Binding an antibody Fv to the LtfC/p132/Gp6 beta-sandwich domain-containing protein

The starting design was an antibody Fv that lay across the strands and adjoining loops of its target, the LtfC/p132/Gp6 beta-sandwich domain-containing protein. All structures and binding effects described here came from a prediction model, not from experiments.

Target sequence: MSVYVSNLIINTGATFSQSFDLLESDSTSPLNLGGFSVAAQFRKHAGSSSKTDFTTAITDAVNGKISISLTSTQTAAISKPGRYVYDVVIDNGSSVKTRVIEGSVLVREGVTR

Starting design: VH: QVQLVQSGAEVKKPGSSVKVSCKASGGSISDGAVSWVRQAPGQGLEWMGWILPAFRYTNYAQKFQGRVIITADESSNTAYMELNSLKSEDTAVYYCAKPDDPDGSGGNYYTPYYFEIWGQGTMVTVSS VL: DIVLTQTPLSLPVSLGDQASISCRSSQSLLLSSGNTYFHWYLQKPGQSPKLLIYKVSNRASGVPDRFSGSGSGTDFTLKISRVEAEDLGVYFCSQTDDNMRPTFGAGTKLELK

A model of the two together, with the target as the first chain:
């Protein structure tokens, strides 16, 4: 599996949702996620103690489909606009963890209040 | 710990519809999947479908596809199961259930791999 | 759909007996991750089902250590080392497959002789 770079934009006060289709290392076959779990976080820096956890789901395990999201309440609670970093990690259920997606998160301040 | 409280018993005529509610307390309905399972009198458990409320994504058992609608409303912290075109064989106790995260893994908490938290059940009787 | 066949359907016991319940699946429950999402539930009369054992052998919170689960592939077993009155009821096996669709066994009624 290759680590994909995907940069996200989160608007505070708005719902955020993003889906991903994960592929096997051959880049032609879906990664079967049956029995896996998924986690994703963003932080100001990789070493920061402060984090925001995405809500994650495997929406179609056989076809490698996952989703990450934040509610409008969660995005409104992000205290500082600006650039963050994130990744998405899958776990095969036996503590074999694989980073499958990484990138930046640009948090933009909402105007409507 | 999250608790699930369901709406009261219903008596329905064949051909009508029923909508059962499942209200979460002590946590958000959107934290993890909500599954619906029914049990006809004296019989076993039958899975009907689930919703991932955070994504509004549903999966229905083939037997119920086209007759069941599962929804969730974050503002009322409540999930709903609507079953249409009722028949006498739909007489059953209807349960809502949610996973909990006993491993602390996060991902398993949001996917419907098992059912740790159950509502009290709602009896739906379909008779003329 | 994956069919789960429980045996026996009725298990009369005396208090203090060891009890053993089998569940056999129509196909292997080993998922792509290497995990097996196979579970046991107990339903006492007039109550909702309660999770007893998850992922083959893990006891749910508050479940006494006299309950143990084992198995792999297609064959699974629940054992109760010393049956107590509170253990009486109907035991259901359950699985969730790669498509995240659960099925249940027909149940085994544990009852006094």
């Amino acid at each position: 599996m290759s680590v994909y770079v995907s940069n996200l934009i989160i608007n505070t006060g708005a719902t955020f949702s993003q889906s991903f289709d994960l592929l096997e290392s051959d880049s032609t076959s879906p990664l079967n996620l049956g029995g896996f779990s998924v986690a994703a976080q963003f932080r100001k820096h990789a070493g920061s103690s402060s984090k925001t956890d995405f809500t994650t789901a495997i929406t179609d395990a056989v076809n490698g489909k996952i989703s990450i999201s934040l509610t409008s309440t969660q995005t409104a609670a992000i205290s500082k606009p600006g650039r963050y970093v994130y990744d998405v990690v899958i776990d095969n259920g036996s503590s074999v963890k694989t980073r499958v997606i990484e990138g930046s998160v640009l948090v933009r301040e909402g105007v409507t209040r | 710990q999250v608790q699930l409280v369901q709406s009261g018993a219903e008596v329905k005529k064949p051909g009508s519809s029923v909508k059962v509610s499942c209200k979460a307390s002590g946590g958000s309905i959107s934290d993890g999947a909500v599954s619906w399972v029914r049990q006809a009198p004296g019989q076993g458990l039958e899975w009907m479908g689930w919703i991932l409320p955070a994504f509004r994504y549903t999966n229905y058992a083939q037997k119920f596809q086209g007759r069941v609608i599962i929804t969730a409303d974050e503002s009322s912290n409540t999930a709903y199961m609507e079953l249409n075109s009722l028949k006498s064989e739909d007489t059953a106790v209807y349960y809502c259930a949610k996973p909990d995260d006993p491993d602390g893994s996060g991902g398993n908490y949001y996917t419907p791999y098992y059912f740790e938290i159950w509502g009290q059940g709602t009896m739906v009787t379909v008779s003329s | 759909d994956i069919v789960l066949t429980q045996t026996p359907l009725s298990l009369p016991v005396s208090l203090g007996d060891q009890a053993s319940i089998s569940c056999r699946s129509s196909q292997s429950l080993l998922l792509s991750s290497g995990n097996t999402y196979f579970h046991w539930y107990l339903q006492k009369p007039g109550q909702s089902p309660k999770l007893l054992i998850y992922k083959v052998s893990n006891r749910a919170s508050g479940v006494p250590d006299r309950f143990s689960g084992s198995g792999s592939g297609t064959d699974f077993t629940l054992k109760i080392s010393r049956v107590e009155a509170e253990d009486l009821g109907v035991y259901f096996c359950s699985q969730t497959d790669d498509n995240m669709r659960p099925t249940f066994g027909a149940g085994t009624k544990l009852e006094l002789k």

Heavy-chain residues carry H: and light-chain residues L:, numbered sequentially along each chain; unprefixed residues belong to the target. From CDR-H2, H:Phe55 rested on the strands spanning Thr55 to Ala57 and Ser67 to Ser69. CDR-L1 met the loop from Asn32 to Phe36 and reached Asn92 and Gly93. CDR-H3 touched Thr55, Gly35 and Phe36, while CDR-L3 contacted Asn32, Gly34, Ile58 and Thr59.

Round 1. The first substitutions were L:Ser33 to Asn and L:Asn99 to Asp. The serine had hydrogen-bonded to the Gly34 backbone and nestled against Gly35, Phe36 and Asn92; the asparagine only grazed Val62. The variant ranked far worse and was dropped. The model could not place it reliably, so crowding at the loop and the added charge both remained possible causes.

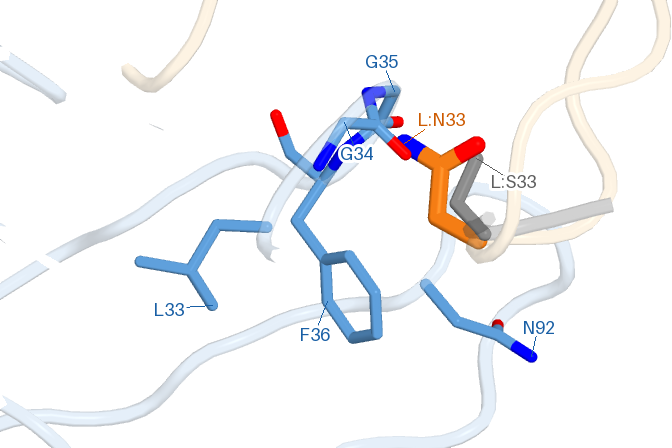
L:Ser33 to Asn, overlaid on the earlier pose near Gly34, Gly35, Phe36 and Asn92, with the old side chain gray, the new one orange and the target blue. Dashes in these pictures mark polar contacts in a single prediction; a bond that most other predictions lack is treated as absent in the text.

Round 2. H:Tyr57 to Gln was paired with H:Tyr113 to Trp. The first tyrosine had bonded to the Thr59 backbone, and the second lay on Gly35 and bonded to the Phe36 backbone. Predicted binding was stronger, making this the best design so far. Glutamine kept the Thr59 bond, while tryptophan covered Gly34, Gly35 and Ala61. Glycines leave backbone exposed, which may suit a broad ring, though neither substitution was tested alone.

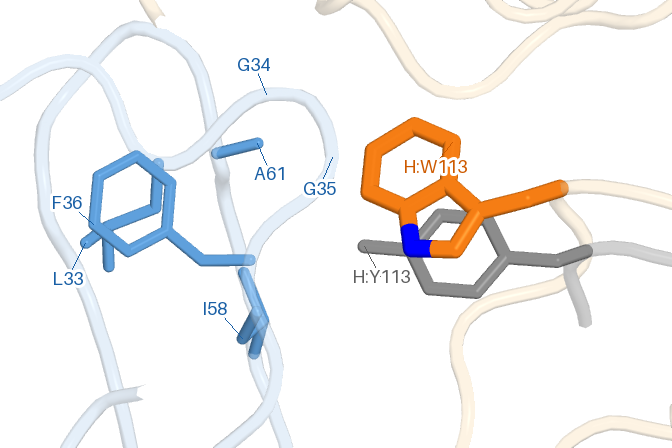
H:Tyr113 to Trp beside Gly34, Gly35, Phe36 and Ala61.

Round 3. Next came H:Phe55 to Tyr and H:Thr111 to Ile. The phenylalanine sat on Thr56, Ala57 and Ser67 to Ser69, and the threonine brushed Ile58. This was a far poorer predicted binder and was set aside. With no dependable pose, it was unclear whether the added hydroxyl or the lost one mattered.

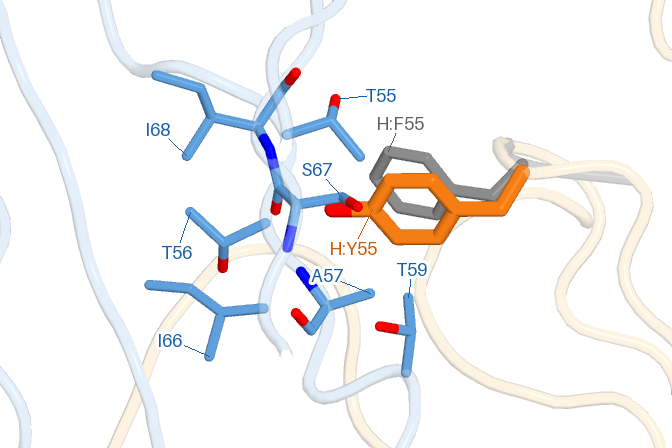
H:Phe55 to Tyr, overlaid on the earlier pose near Thr56, Ala57, Ser67 and Ile68.

Round 4. H:Thr111 to Asn, at that light contact with Ile58, came with L:Asn35 to Ser, where the asparagine bonded to the Asn92 backbone. The pair ranked better and was carried forward. Serine preserved the bond, and H:Asn111 settled against Ala57 and Ile58, bonding to the Ile58 backbone. H:Tyr110 also gained contact with Thr55 and Ala57. An amide pairing with strand backbone was a plausible benefit, but the serine may have contributed.

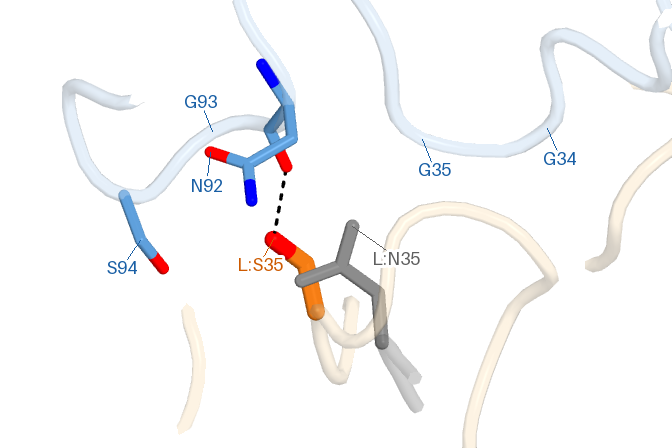
L:Asn35 to Ser near Asn92, Gly93 and Ser94.

Round 5. This round combined H:Ala54 to Gly with H:Asn111 to Asp. The alanine skimmed Thr55 and Ser69, and the asparagine held the Ile58 backbone. Predicted binding was far weaker, and both were discarded. No trustworthy pose emerged. Aspartate adds charge and cannot donate a side-chain hydrogen bond, while glycine can loosen a loop; either might have hurt.

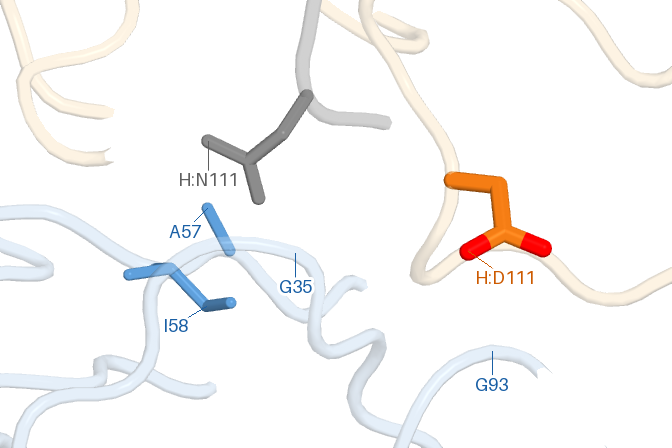
H:Asn111 to Asp, overlaid on the earlier pose near Ala57 and Ile58.

Round 6. The single substitution was L:Asp98 to Ser, at a residue that hydrogen-bonded to Asn32 and touched Gly34. It ranked worse, so aspartate stayed. Serine made only glancing contacts and was probably too short to reach Asn32. New bonds from L:Ser32 to the loop backbone apparently did not compensate.

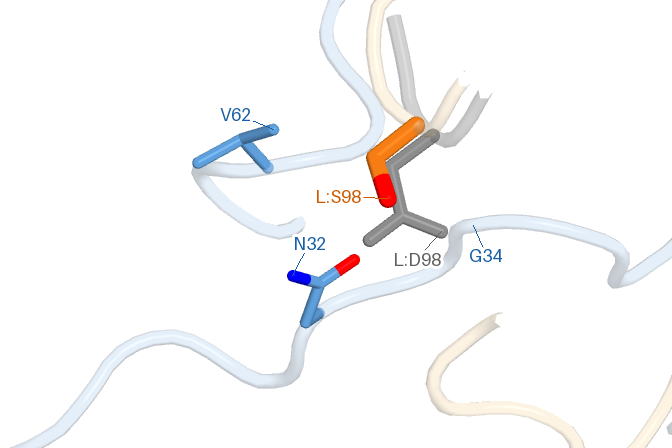
L:Asp98 to Ser near Asn32, Gly34 and Val62.

Round 7. H:Trp113 to Gly was tried with L:Ser33 to Asn. The tryptophan covered Gly34 and Gly35 and by now bonded to the Phe36 backbone; the serine bonded to Gly34 and Asn92. The result, a far poorer predicted binder, was not kept. The pose shifted, glycine made no lasting contact, and asparagine retained Phe36 and Asn92 but lost Gly34. Weakening the hold on this loop from both chains likely explained the drop.

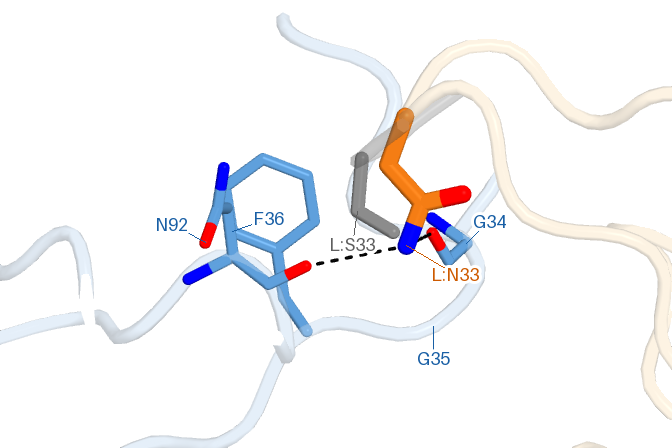
L:Ser33 to Asn beside Gly34, Gly35, Phe36 and Asn92.

Round 8. Both substitutions lay in CDR-L1: L:Ser32 to Gly and L:Tyr37 to Trp. The serine bonded to Asn32, and the tyrosine leaned on Gly35 and bonded to its backbone. Predicted binding was weaker, and the pair was dropped. Tryptophan reproduced the tyrosine's contacts, but glycine gave up the Asn32 bond, and L:Ser35 lost its bond to Asn92. The missing hydroxyl or the extra bulk could have been responsible.

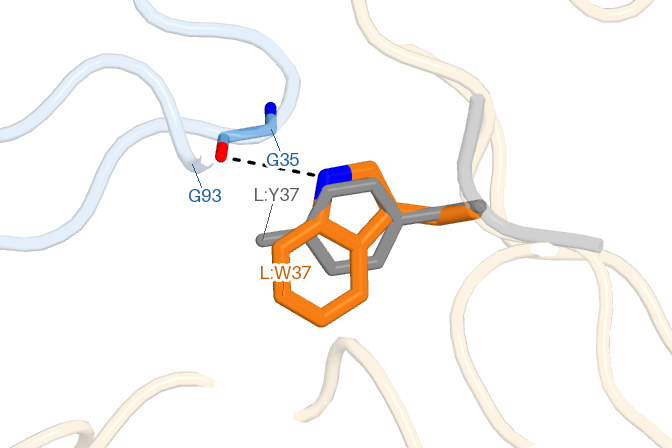
L:Tyr37 to Trp near Gly35 and Gly93.

Round 9. H:Phe55 to His altered the ring spanning Thr55 to Ala57 and Ser67 to Ser69. The variant ranked worse, and phenylalanine remained. Histidine gained a hydrogen bond to Ser67 and contact with Thr59, but left Thr55, Thr56, Ile68 and Ser69. Broad nonpolar coverage of the strands seemed worth more than the new bond.

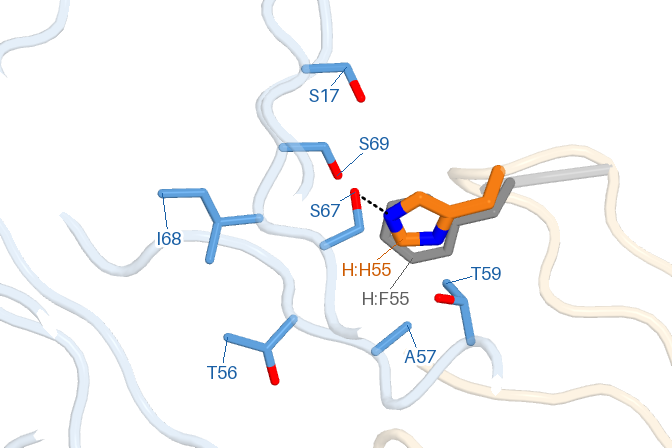
H:Phe55 to His near Thr56, Ala57, Thr59, Ser67 and Ser69.

Round 10. In CDR-H3, H:Asn111 to Ile and H:Trp113 to Val replaced the residues holding Ile58 and the stretch from Gly34 to Phe36. Predicted binding was far weaker, so neither was adopted. Isoleucine merely grazed Phe36, and valine had no stable contact. These branched nonpolar side chains could probably replace neither the hydrogen bonds nor the flat ring.

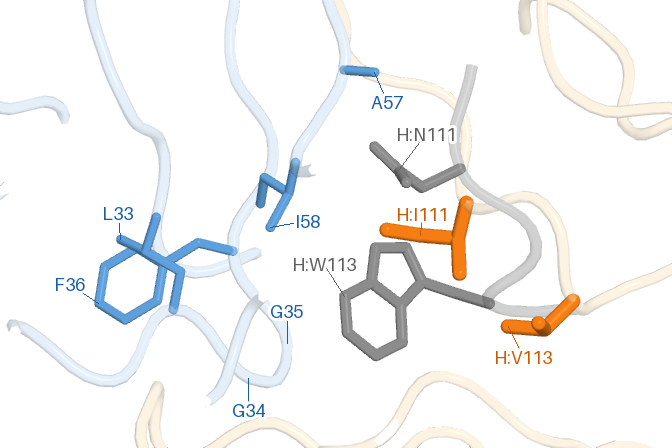
H:Trp113 to Val and H:Asn111 to Ile near Gly34, Gly35, Phe36, Ala57 and Ile58.

Round 11. H:Asn111 to Met changed only the residue lying against Ala57 and bonded to Ile58. It was a poorer predicted binder and was not retained. Methionine touched both residues without the backbone bond, and H:Tyr110 lost Thr55 and Ala57. This suggested that the amide supplied more than bulk, perhaps also steadying its neighbour.

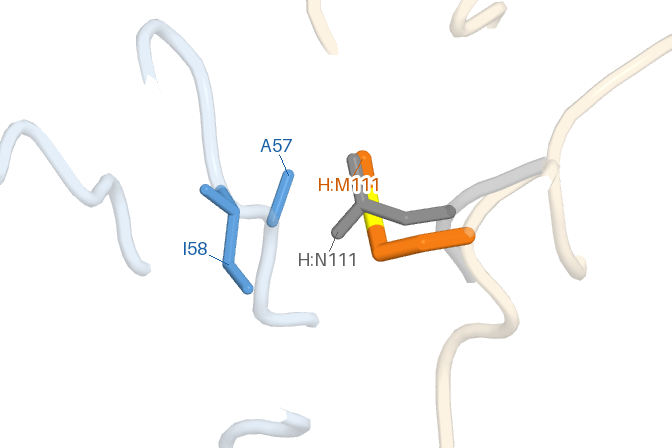
H:Asn111 to Met beside Ala57 and Ile58.

Round 12. H:Tyr110 to Pro accompanied L:Ser33 to Thr. The tyrosine lay along Thr55 to Ala57, and the serine sat between Gly34 and Asn92. The pair ranked worse and was set aside. Proline touched only Thr56; threonine kept a Gly34 bond but lost Asn92, as did L:Ser35. Reduced strand coverage and an awkward extra methyl group were both plausible costs.

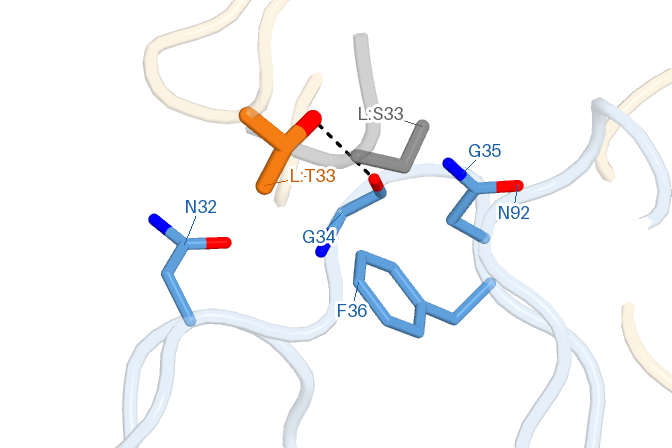
L:Ser33 to Thr near Asn32, Gly34, Phe36 and Asn92.

Round 13. L:Tyr37 to Leu replaced the ring that rested on Gly35 and bonded to its backbone. Predicted binding was far stronger, and this became the best design so far. Leucine kept the contact without the bond. L:Ser33 traded some of its hold on Gly34 and Gly35 for contact with Asn32, and H:Asn108 formed new hydrogen bonds to Thr56 and the Val38 backbone. The smaller side chain may have let CDR-H3 settle closer, since its own contacts did not explain the gain.

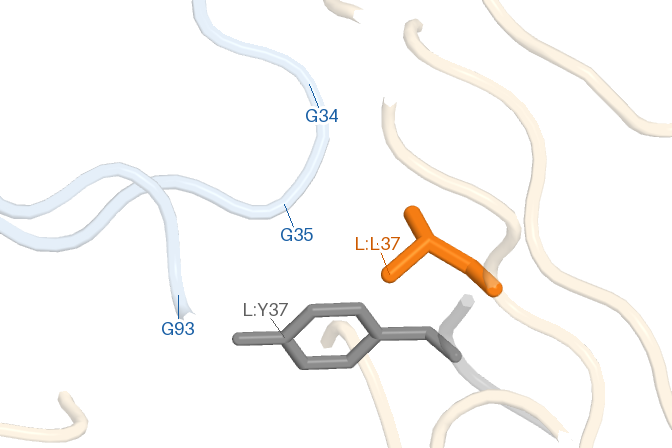
L:Tyr37 to Leu near Gly34, Gly35 and Gly93.

Round 14. H:Ala54 to Leu was combined with L:Lys55 to Gly. The alanine lightly touched Thr55 and Ser69, and the lysine bonded to the Gly93 backbone. The variant ranked far worse and was dropped. Leucine reached Thr55 and Thr71, but H:Phe55 lost Thr55 and Thr56, and H:Asn108 exchanged its Val38 bond for one to Asp53. Glycine made no persistent contact. Displacement by leucine, loss of the lysine bond, or both could have been the cause.

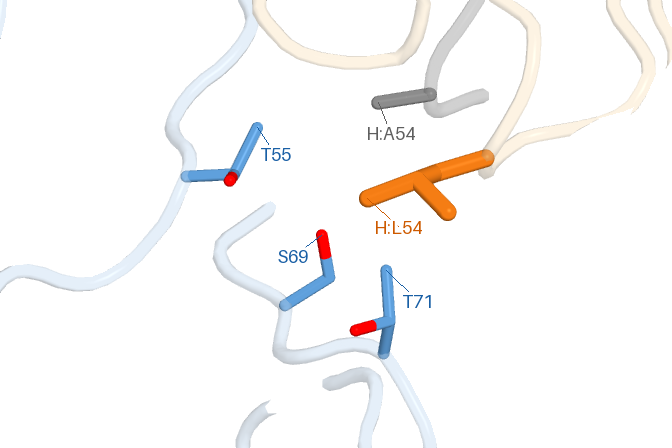
H:Ala54 to Leu near Thr55, Ser69 and Thr71.

Round 15. L:Asp98 to Glu lengthened the side chain that bonded to Asn32 and touched Val62. Predicted binding was weaker, so aspartate was kept. Glutamate preserved both contacts, yet H:Asn108 lost Val38 and H:Tyr110 lost Thr55 and Thr56. The extra length may have nudged the Fv away from the strands.

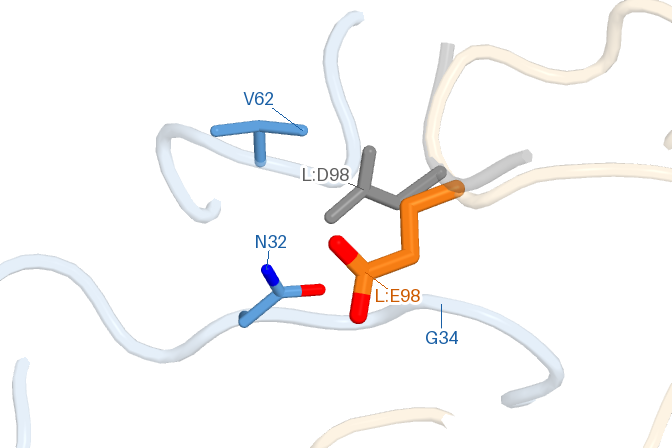
L:Asp98 to Glu near Asn32, Gly34 and Val62.

The best design overall came from round 13. It carried H:Tyr57 to Gln, H:Thr111 to Asn, H:Tyr113 to Trp, L:Asn35 to Ser and L:Tyr37 to Leu. It ranked far better than the start, with a confidently predicted interface.

Final design: VH: QVQLVQSGAEVKKPGSSVKVSCKASGGSISDGAVSWVRQAPGQGLEWMGWILPAFRQTNYAQKFQGRVIITADESSNTAYMELNSLKSEDTAVYYCAKPDDPDGSGGNYYNPWYFEIWGQGTMVTVSS VL: DIVLTQTPLSLPVSLGDQASISCRSSQSLLLSSGSTLFHWYLQKPGQSPKLLIYKVSNRASGVPDRFSGSGSGTDFTLKISRVEAEDLGVYFCSQTDDNMRPTFGAGTKLELK

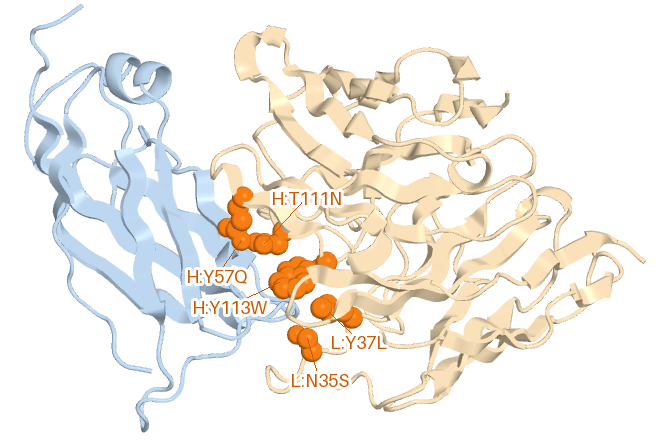
The whole final complex, with the target pale blue, the binder pale orange and side chains that differ from the start as orange spheres.

On the target's strands, the predictions favored aromatic coverage from H:Phe55 and H:Tyr110, together with neutral amides: H:Gln57 at the Thr59 backbone, H:Asn111 at the Ile58 backbone, and H:Asn108 at Val38 and Thr56. At the loop from Asn32 to Phe36, they favored a broad ring at H:Trp113, a modest nonpolar side chain at L:Leu37, small serines in CDR-L1, and the reach of L:Asp98, neither shorter nor longer.

The clearest things to avoid, each tested alone, were histidine for H:Phe55, methionine for H:Asn111, serine or glutamate for L:Asp98, and keeping L:Tyr37. Paired substitutions argued less firmly against shrinking H:Trp113, enlarging L:Ser33, changing H:Ala54 or removing the L:Lys55 side chain. Throughout, the predictions judged a hydrogen bond less by its mere presence than by how the surrounding interface fitted.